Binder design against Protein C10

The target is Protein C10 from Chironomini, possibly a single domain of it.

Target sequence: MSHSINLETTRSILIDILKAITLPENSKRINDAKSASGKETIKFFQNVFPIVMEIQMQVVTKYGFAGREGLVLYEQLVREFENTDQEIARLREQIRQNYLPPMSSGSSPDILI

Starting minibinder sequence: MEEFDLTKKDRRFLEKIVREYKKYGKDSDGEVVVKLGDDVERFPYENLEILIADLEDFLKKNQ

Here is the predicted structure of the unmutated complex.
Amino acid sequence: MSHSINLETTRSILIDILKAITLPENSKRINDAKSASGKETIKFFQNVFPIVMEIQMQVVTKYGFAGREGLVLYEQLVREFENTDQEIARLREQIRQNYLPPMSSGSSPDILI
Amino acid sequence: MEEFDLTKKDRRFLEKIVREYKKYGKDSDGEVVVKLGDDVERFPYENLEILIADLEDFLKKNQ
């Protein structure tokens, strides 16, 4: 493990990712991919997941996580914080909802949004 | 079903992706190959690693 981030930086990155997802050009890409997926969950994730990963990669590059390897390293680090910080977990879930169907709301803690 | 949109077909497909990744891992070209019915999907390792982790968490929550 040759790179690390602190909790404050992690939160900032996640917020920046959510902001990037809502940018008009990115929202359009995501909505077009969702429309192309029809009602099939698998096609939904196949079409949308790469777009969300690209957006995340662009954001995390600004924090020193370059390319696809940088994104994977970032994801590994964030998962450690997600396990111990409720706000990080909430922000991560908001990002995942863009490419995974909402699941198990009956099993999720009520504090997640 | 209960509180989610997932069909039985979709759930079995997601389970197959996770199972194929665990069985085959990376191939000799450095990519992870996932067989989806009659089709073969190829993913860069970085993308599939993230997706597999998300799918495992998703499937665990769904039991």

Every structure and effect on binding described here comes from computation, not from experiment.

1. What do L51M and F58W do in the binder's second helix, where Leu51 rests against the target's Phe45 and Phe49, and Phe58 against its Pro101 and Met103? Predicted binding is essentially unchanged, so the starting sequence remains the working design. The binder repositions, with Met51 keeping both partners and Trp58 meeting the target's Leu100 and hydrogen-bonding to its Pro101 backbone. Both sites seem to accept another large hydrophobic residue.

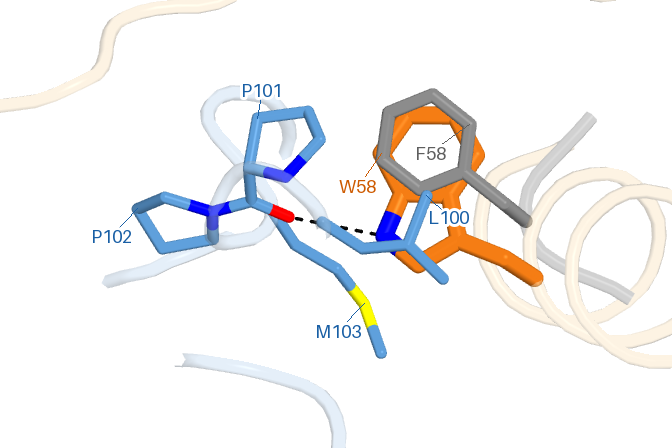
F58W beside the target's Leu100, Pro101 and Met103, with the old side chain gray, the new one orange and target residues blue. Only one of the repeated predictions is pictured each time, with dashes for its possible hydrogen bonds; the discussion ignores those that don't recur across predictions.

2. How does a mutant with F4Y, E46A and N47Q fare? The binder's loop residue Phe4 touches the target's Met103, while its second-helix Glu46 and Asn47 touch the target's Arg68 and Phe49, respectively. Predicted affinity rises, and all three changes are kept. Ala46 and Gln47 retain those partners, while Tyr4 only grazes the target's Pro102 and Ser104. The binder moves, and its Asp54 gains a salt bridge to the target's Arg92, which may help, but no single change can be credited.

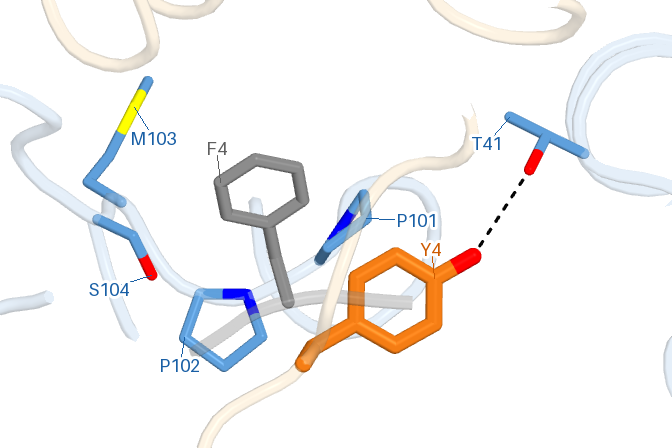
F4Y near the target's Thr41 and Pro101 through Ser104.

3. What about D5K alone, at a binder loop position with no consistent target contact? It is predicted to strengthen binding and joins the working design. The Lys5 backbone hydrogen-bonds to the target's Thr41, and neighboring Tyr4 settles against the target's Phe44 and Pro102, forming a backbone hydrogen bond with the latter. The Arg92 salt bridge disappears. The benefit probably comes from a better-seated loop, since the lysine side chain finds no partner.

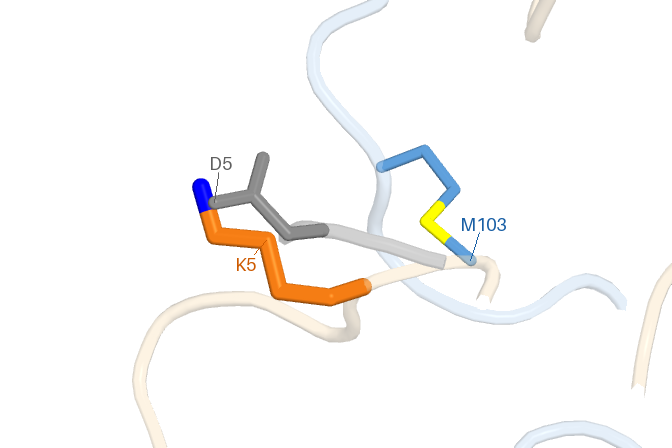
D5K near the target's Met103, with the old binder overlaid on the new pose.

4. What follows from E2A and A53D, where the binder's loop Glu2 brushes the target's Pro102 and its second-helix Ala53 brushes the target's Arg79? This mutant is more likely to bind, by the model, and both changes carry forward. Ala2 remains peripheral, while Asp53 forms a salt bridge with Arg79. That pairing of opposite charges is the likeliest explanation, though the changes are not tested separately.

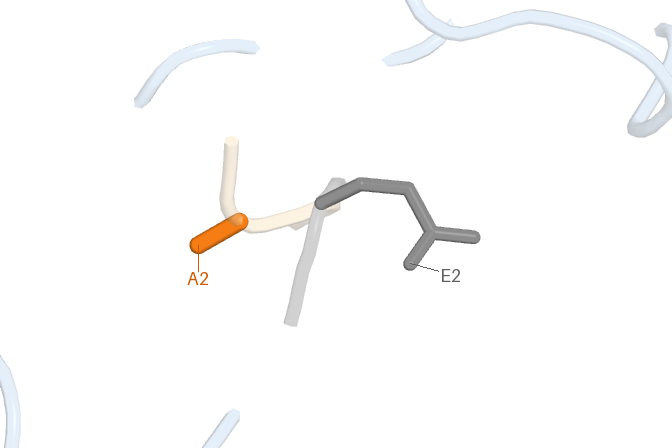
E2A, with no target residue near enough to draw.

5. How do L6W and L14T affect the design? The binder's loop Leu6 touches the target's Thr41, and its first-helix Leu14 lies against the target's Ile42 and Phe45. Predicted affinity falls sharply, and the mutant is dropped. Trp6 keeps Thr41 and adds the target's Met103, but Thr14 hardly reaches either former partner, and the binder's Tyr4 loses its backbone bond to Pro102. A short, polar threonine probably covers the hydrophobic patch poorly, while the bulky tryptophan may disturb the loop.

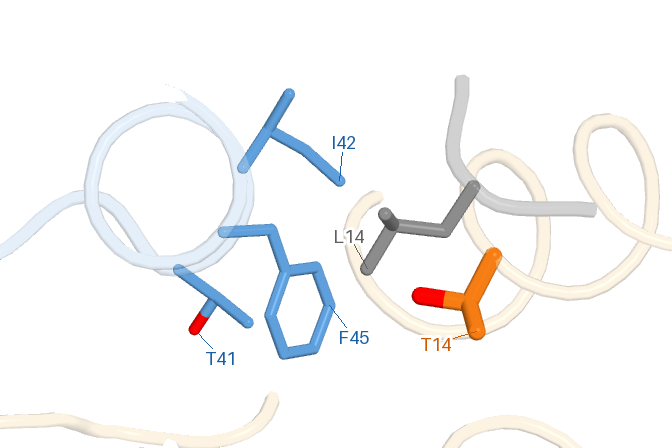
L14T facing the target's Thr41, Ile42 and Phe45.

6. What happens with N62D, near the binder's C-terminus, where Asn62 touches the target's Met103? Predicted binding is reduced, so asparagine stays. Asp62 leaves the target, and the binder's Tyr4 loses its hydrogen bonds to the target's Gly38 and Pro102. The binder's Asp57 also replaces Asp53 in the salt bridge to Arg79. A negative charge seems ill suited to the nonpolar methionine.

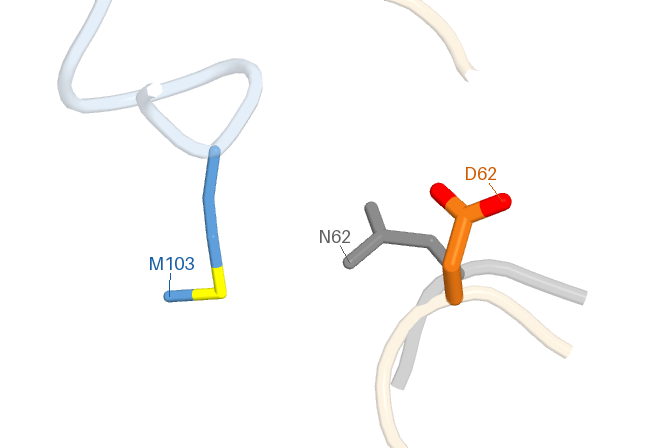
N62D beside the target's Met103.

7. What is the effect of A2I, E49D and F58Q? The binder's Ala2 grazes the target's Pro102, its second-helix Glu49 touches the target's Val72, and its Phe58 lies among the target's Thr41, Phe45, Pro101 and Met103. The combination is expected to reduce affinity greatly and is discarded. Ile2 stays marginal and Asp49 forms a salt bridge with the target's Arg68, but Gln58 touches only the target's Leu100. Losing the aromatic ring from a largely hydrophobic site is the probable cost.

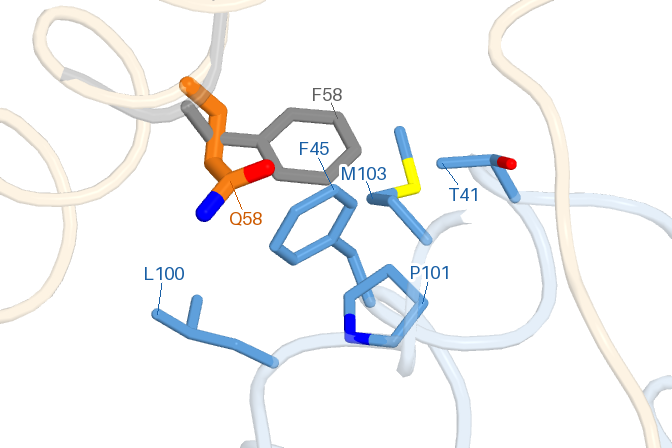
F58Q among the target's Thr41, Phe45, Leu100, Pro101 and Met103.

8. How about K35E, a charge reversal in the binder's first strand, where Lys35 has no regular target partner? The model finds it about equally likely to bind, and the working design keeps lysine. Glu35 also stays clear of the target, which probably explains the indifference, although the binder's Tyr4 loses its hydrogen bond to the target's Gly38.

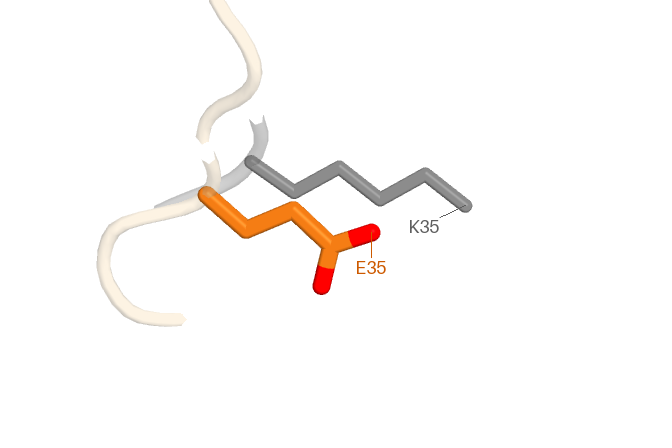
K35E, with no target residue within drawing range.

9. Where do Y4D, D29F and E49M lead? The binder's Tyr4 nestles among the target's Gly38 to Glu40, Phe44 and Pro101 to Met103; its loop Asp29 has no target partner; and its Glu49 touches the target's Val72. They are predicted to weaken binding, and none is kept. Asp4 only skims the target's Met103 to Ser105, and neither Phe29 nor Met49 engages the target. A small, charged aspartate presumably cannot replace the ring that spans two target loops.

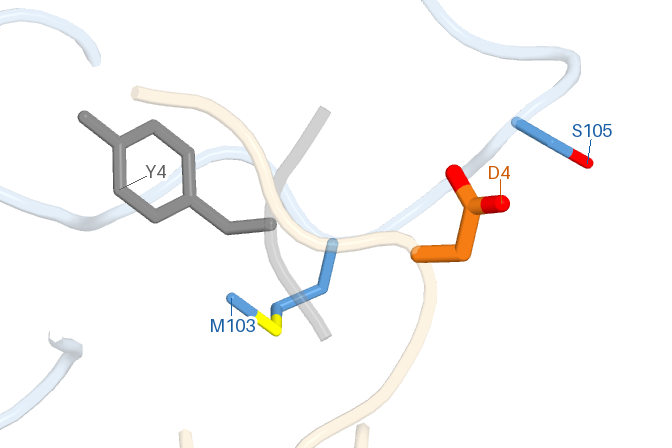
Y4D near the target's Met103 and Ser105, with the old binder overlaid on the new pose.

10. What comes of A2K, A46G and E49N, given that the binder's Ala2 brushes the target's Pro102, Ala46 touches its Arg68 and Glu49 touches its Val72? Predicted affinity holds roughly level, and the working design stands. All three new residues make only glancing contact, while the binder's Asp57 gains a salt bridge to the target's Arg79. These positions appear tolerant, unless that bridge offsets a loss.

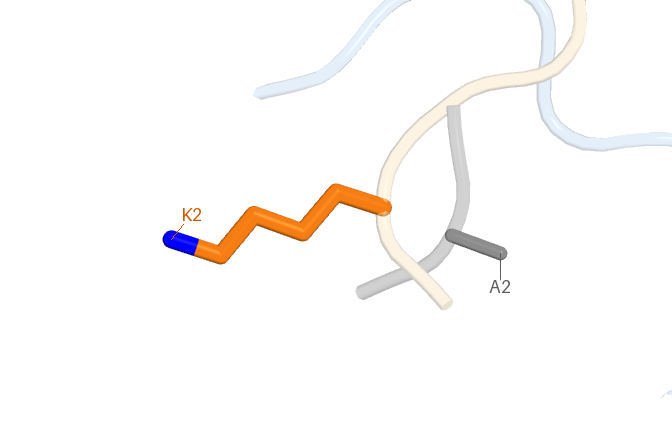
A2K, with no target residue close enough to show.

11. How does the design respond to D10Y, R42Y and A46D? The binder's first-helix Asp10 hydrogen-bonds to the target's Thr41 backbone and touches its Ile42. The backbone of the binder's second-strand Arg42 bonds to the target's Gln46, and binder Ala46 touches the target's Arg68. The mutant is far less likely to bind, by the model, and is set aside. Tyr10 reaches the target's Phe45, Tyr99 and Pro101, and Asp46 still meets Arg68, but Tyr42 loses contact. The binder is displaced and its Tyr4 loses its hydrogen bonds, suggesting that the new ring at position 10 wedges in at the expense of existing contacts.

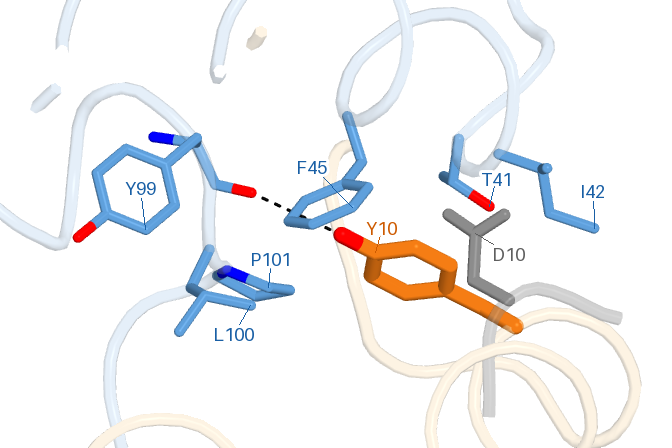
D10Y near the target's Thr41, Ile42, Phe45 and Tyr99 through Pro101, with the old binder overlaid on the new pose.

12. What do E15Q and I17W bring to the binder's first helix, where Glu15 has no target partner and Ile17 just reaches the target's Ile42? Predicted binding is improved, and both enter the working design. Gln15 remains off the interface, while Trp17 lies against the target's Ile42 and Gln46. The broad indole ring probably covers surface that isoleucine leaves open, outweighing several lost contacts with the target's Thr41.

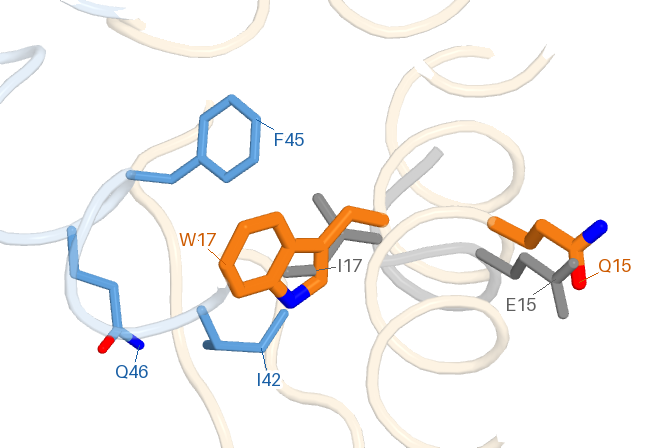
I17W and E15Q, shown with the target's Ile42, Phe45 and Gln46.

13. What results from E3A, E41N and F58Q? The binder's loop Glu3 grazes the target's Pro102. Its second-strand Glu41 touches the target's Ile42, pairs with its Lys43 and hydrogen-bonds to its Gln46, while binder Phe58 contacts the target's Phe45, Pro101 and Met103. Predicted affinity falls steeply, so the working design is retained. The binder shifts: Ala3 loses contact, Asn41 keeps only Ile42, and Gln58 meets the target's Leu100 and Met103. Both the lost polar bonds and the missing ring may contribute, since F58Q never appears alone.

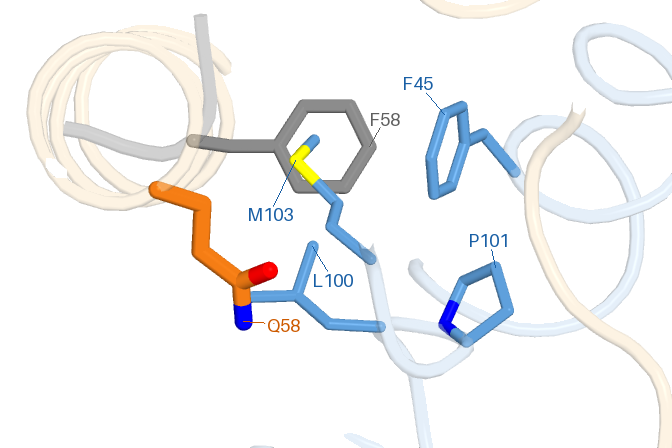
F58Q with the target's Phe45, Leu100, Pro101 and Met103.

14. What about G25K, G30E and L36V, at two binder loop glycines and a first-strand leucine, none in sustained contact with the target? They are predicted to weaken binding severely and are not adopted. The model cannot place this mutant reliably, so its contacts are unknown. Glycine permits turns that other residues strain, and leucine may support the binder's core, so damage to the fold is plausible.

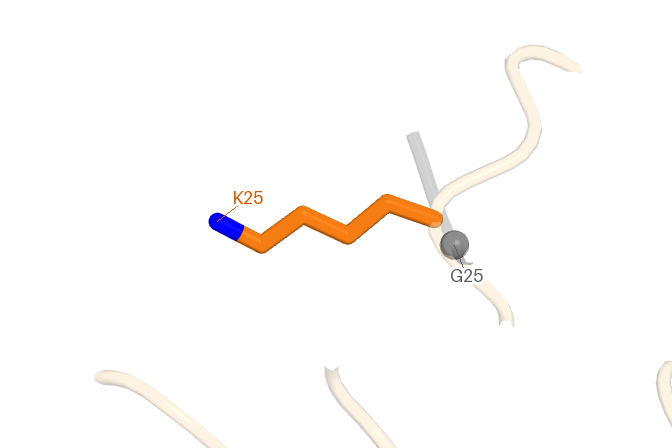
G25K, with no target residue near enough to appear.

15. How do A2S, E41R and I50R play out? The binder's Ala2 brushes the target's Pro102, its Glu41 engages the target's Ile42, Lys43 and Gln46, and its second-helix Ile50 sits among the target's Phe49, Met53, Leu71 and Val72. Predicted binding is greatly reduced, and the mutant is abandoned. The binder reorients, leaving Ser2 marginal and Arg41 without the earlier partners. Arg50 forms salt bridges with the target's Glu75 and Glu82 but approaches its positive Arg79, Arg92 and Arg96. Those bridges apparently cannot repay the vacated hydrophobic patch, the repulsion and the losses at position 41.

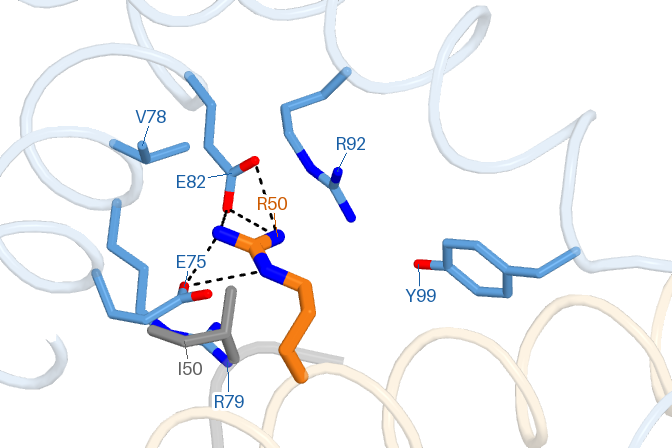
I50R near the target's Glu75, Arg79, Glu82 and Arg92, with the old binder overlaid on the new pose.

16. What happens with L36V and I52A, in the binder's first strand and second helix, where neither old residue holds a target contact? This mutant is much less likely to bind, by the model, and is left behind. Neither new residue engages the target, and the binder's Ile50 adds a contact with the target's Glu75. The contacts do not explain the drop, though smaller side chains might loosen the binder's core.

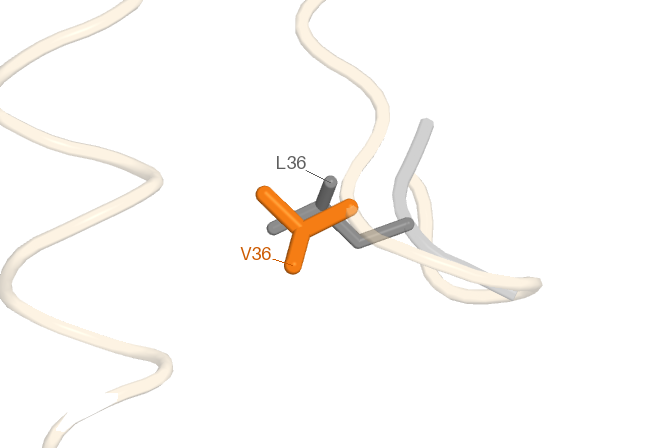
L36V, with no target residue close enough to draw.

17. And what of K16L in the binder's first helix, D27S in a loop and I52A, all at positions without a lasting target contact? The set is expected to enhance affinity and becomes the working design. The new residues stay off the interface, while the binder's Ile50 gains the target's Glu75 and its Leu51 loses the target's Phe45. These contacts offer no clear explanation. Because I52A is accepted here, L36V becomes the stronger suspect in mutant 16.

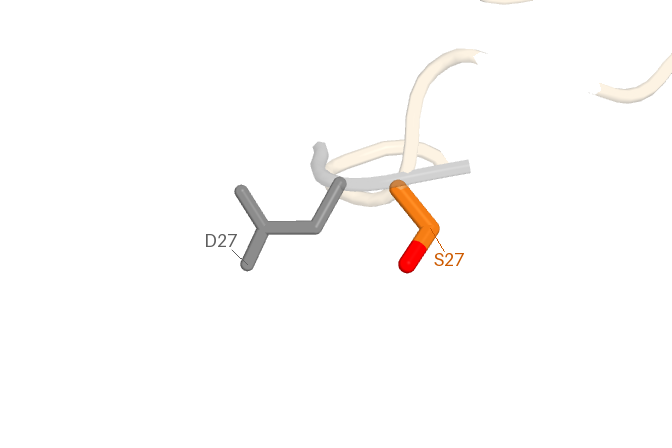
D27S, with no target residue in drawing range.

18. What do K8Y and F13R do in the binder's first helix, where Lys8 has no target partner and Phe13 rests against the target's Ile42? Predicted affinity falls markedly, and neither is kept. Tyr8 stays off the target and Arg13 still touches Ile42, but the binder's Glu41 loses Ile42 and its Glu49 loses a salt bridge to the target's Arg68. A charged arginine is probably a poor substitute for a ring against isoleucine, though K8Y may share the blame.

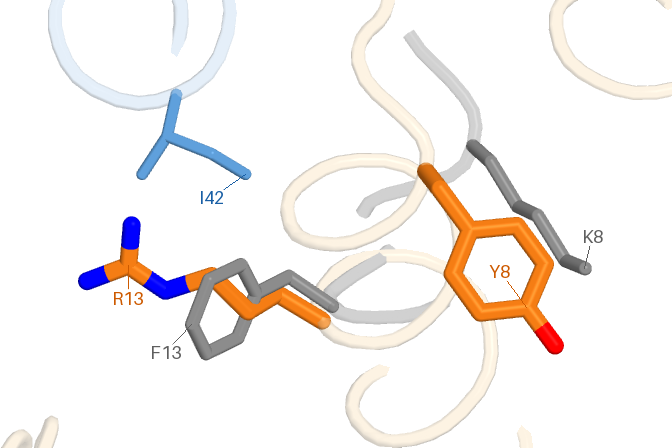
F13R and K8Y, shown with the target's Ile42.

The best design overall is mutant 17, carrying E2A, F4Y, D5K, E15Q, K16L, I17W, D27S, E46A, N47Q, I52A and A53D. Its modelled interface is confident, and it is predicted to bind much more strongly than the starting design.

Final sequence: MAEYKLTKKDRRFLQLWVREYKKYGKSSDGEVVVKLGDDVERFPYAQLEILADDLEDFLKKNQ

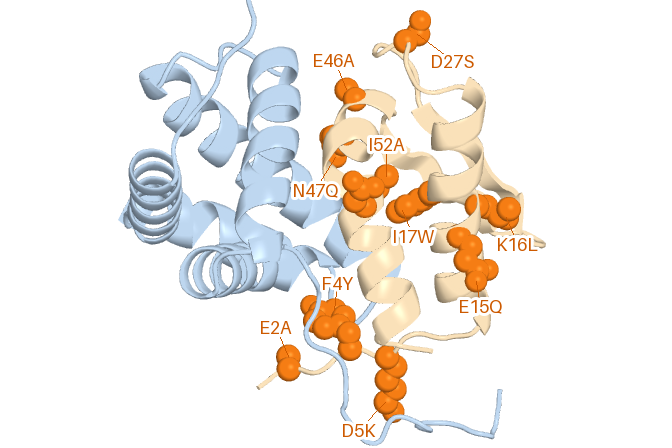
The whole final complex, with the target pale blue, the binder pale orange and side chains that differ from the start as orange spheres.

What does this target want from a binder? The predictions favor hydrophobic coverage: Phe13, Leu14 and Trp17 over the target's Ile42, Ile50 and Leu51 around its Phe49, and an aromatic residue at position 58 near its Pro101. They also favor the binder's Tyr4 between the target's two loops, with Lys5 next to it, and a neutral Asn62 beside the target's Met103.

Around these contacts, the predictions favor acidic side chains, with the binder's Asp53 and Asp54 facing the target's Arg79 and Arg96, and its Glu41 bonding to the target's Gln46. They disfavor polar or charged replacements at binder positions 13, 14, 50 and 58, aspartate at 4 or 62, and a bulky ring at 10, although most of these are tested only alongside other changes. Binder positions away from the interface also seem to matter, so the predictions favor keeping Leu36 and, less certainly, Gly25 and Gly30.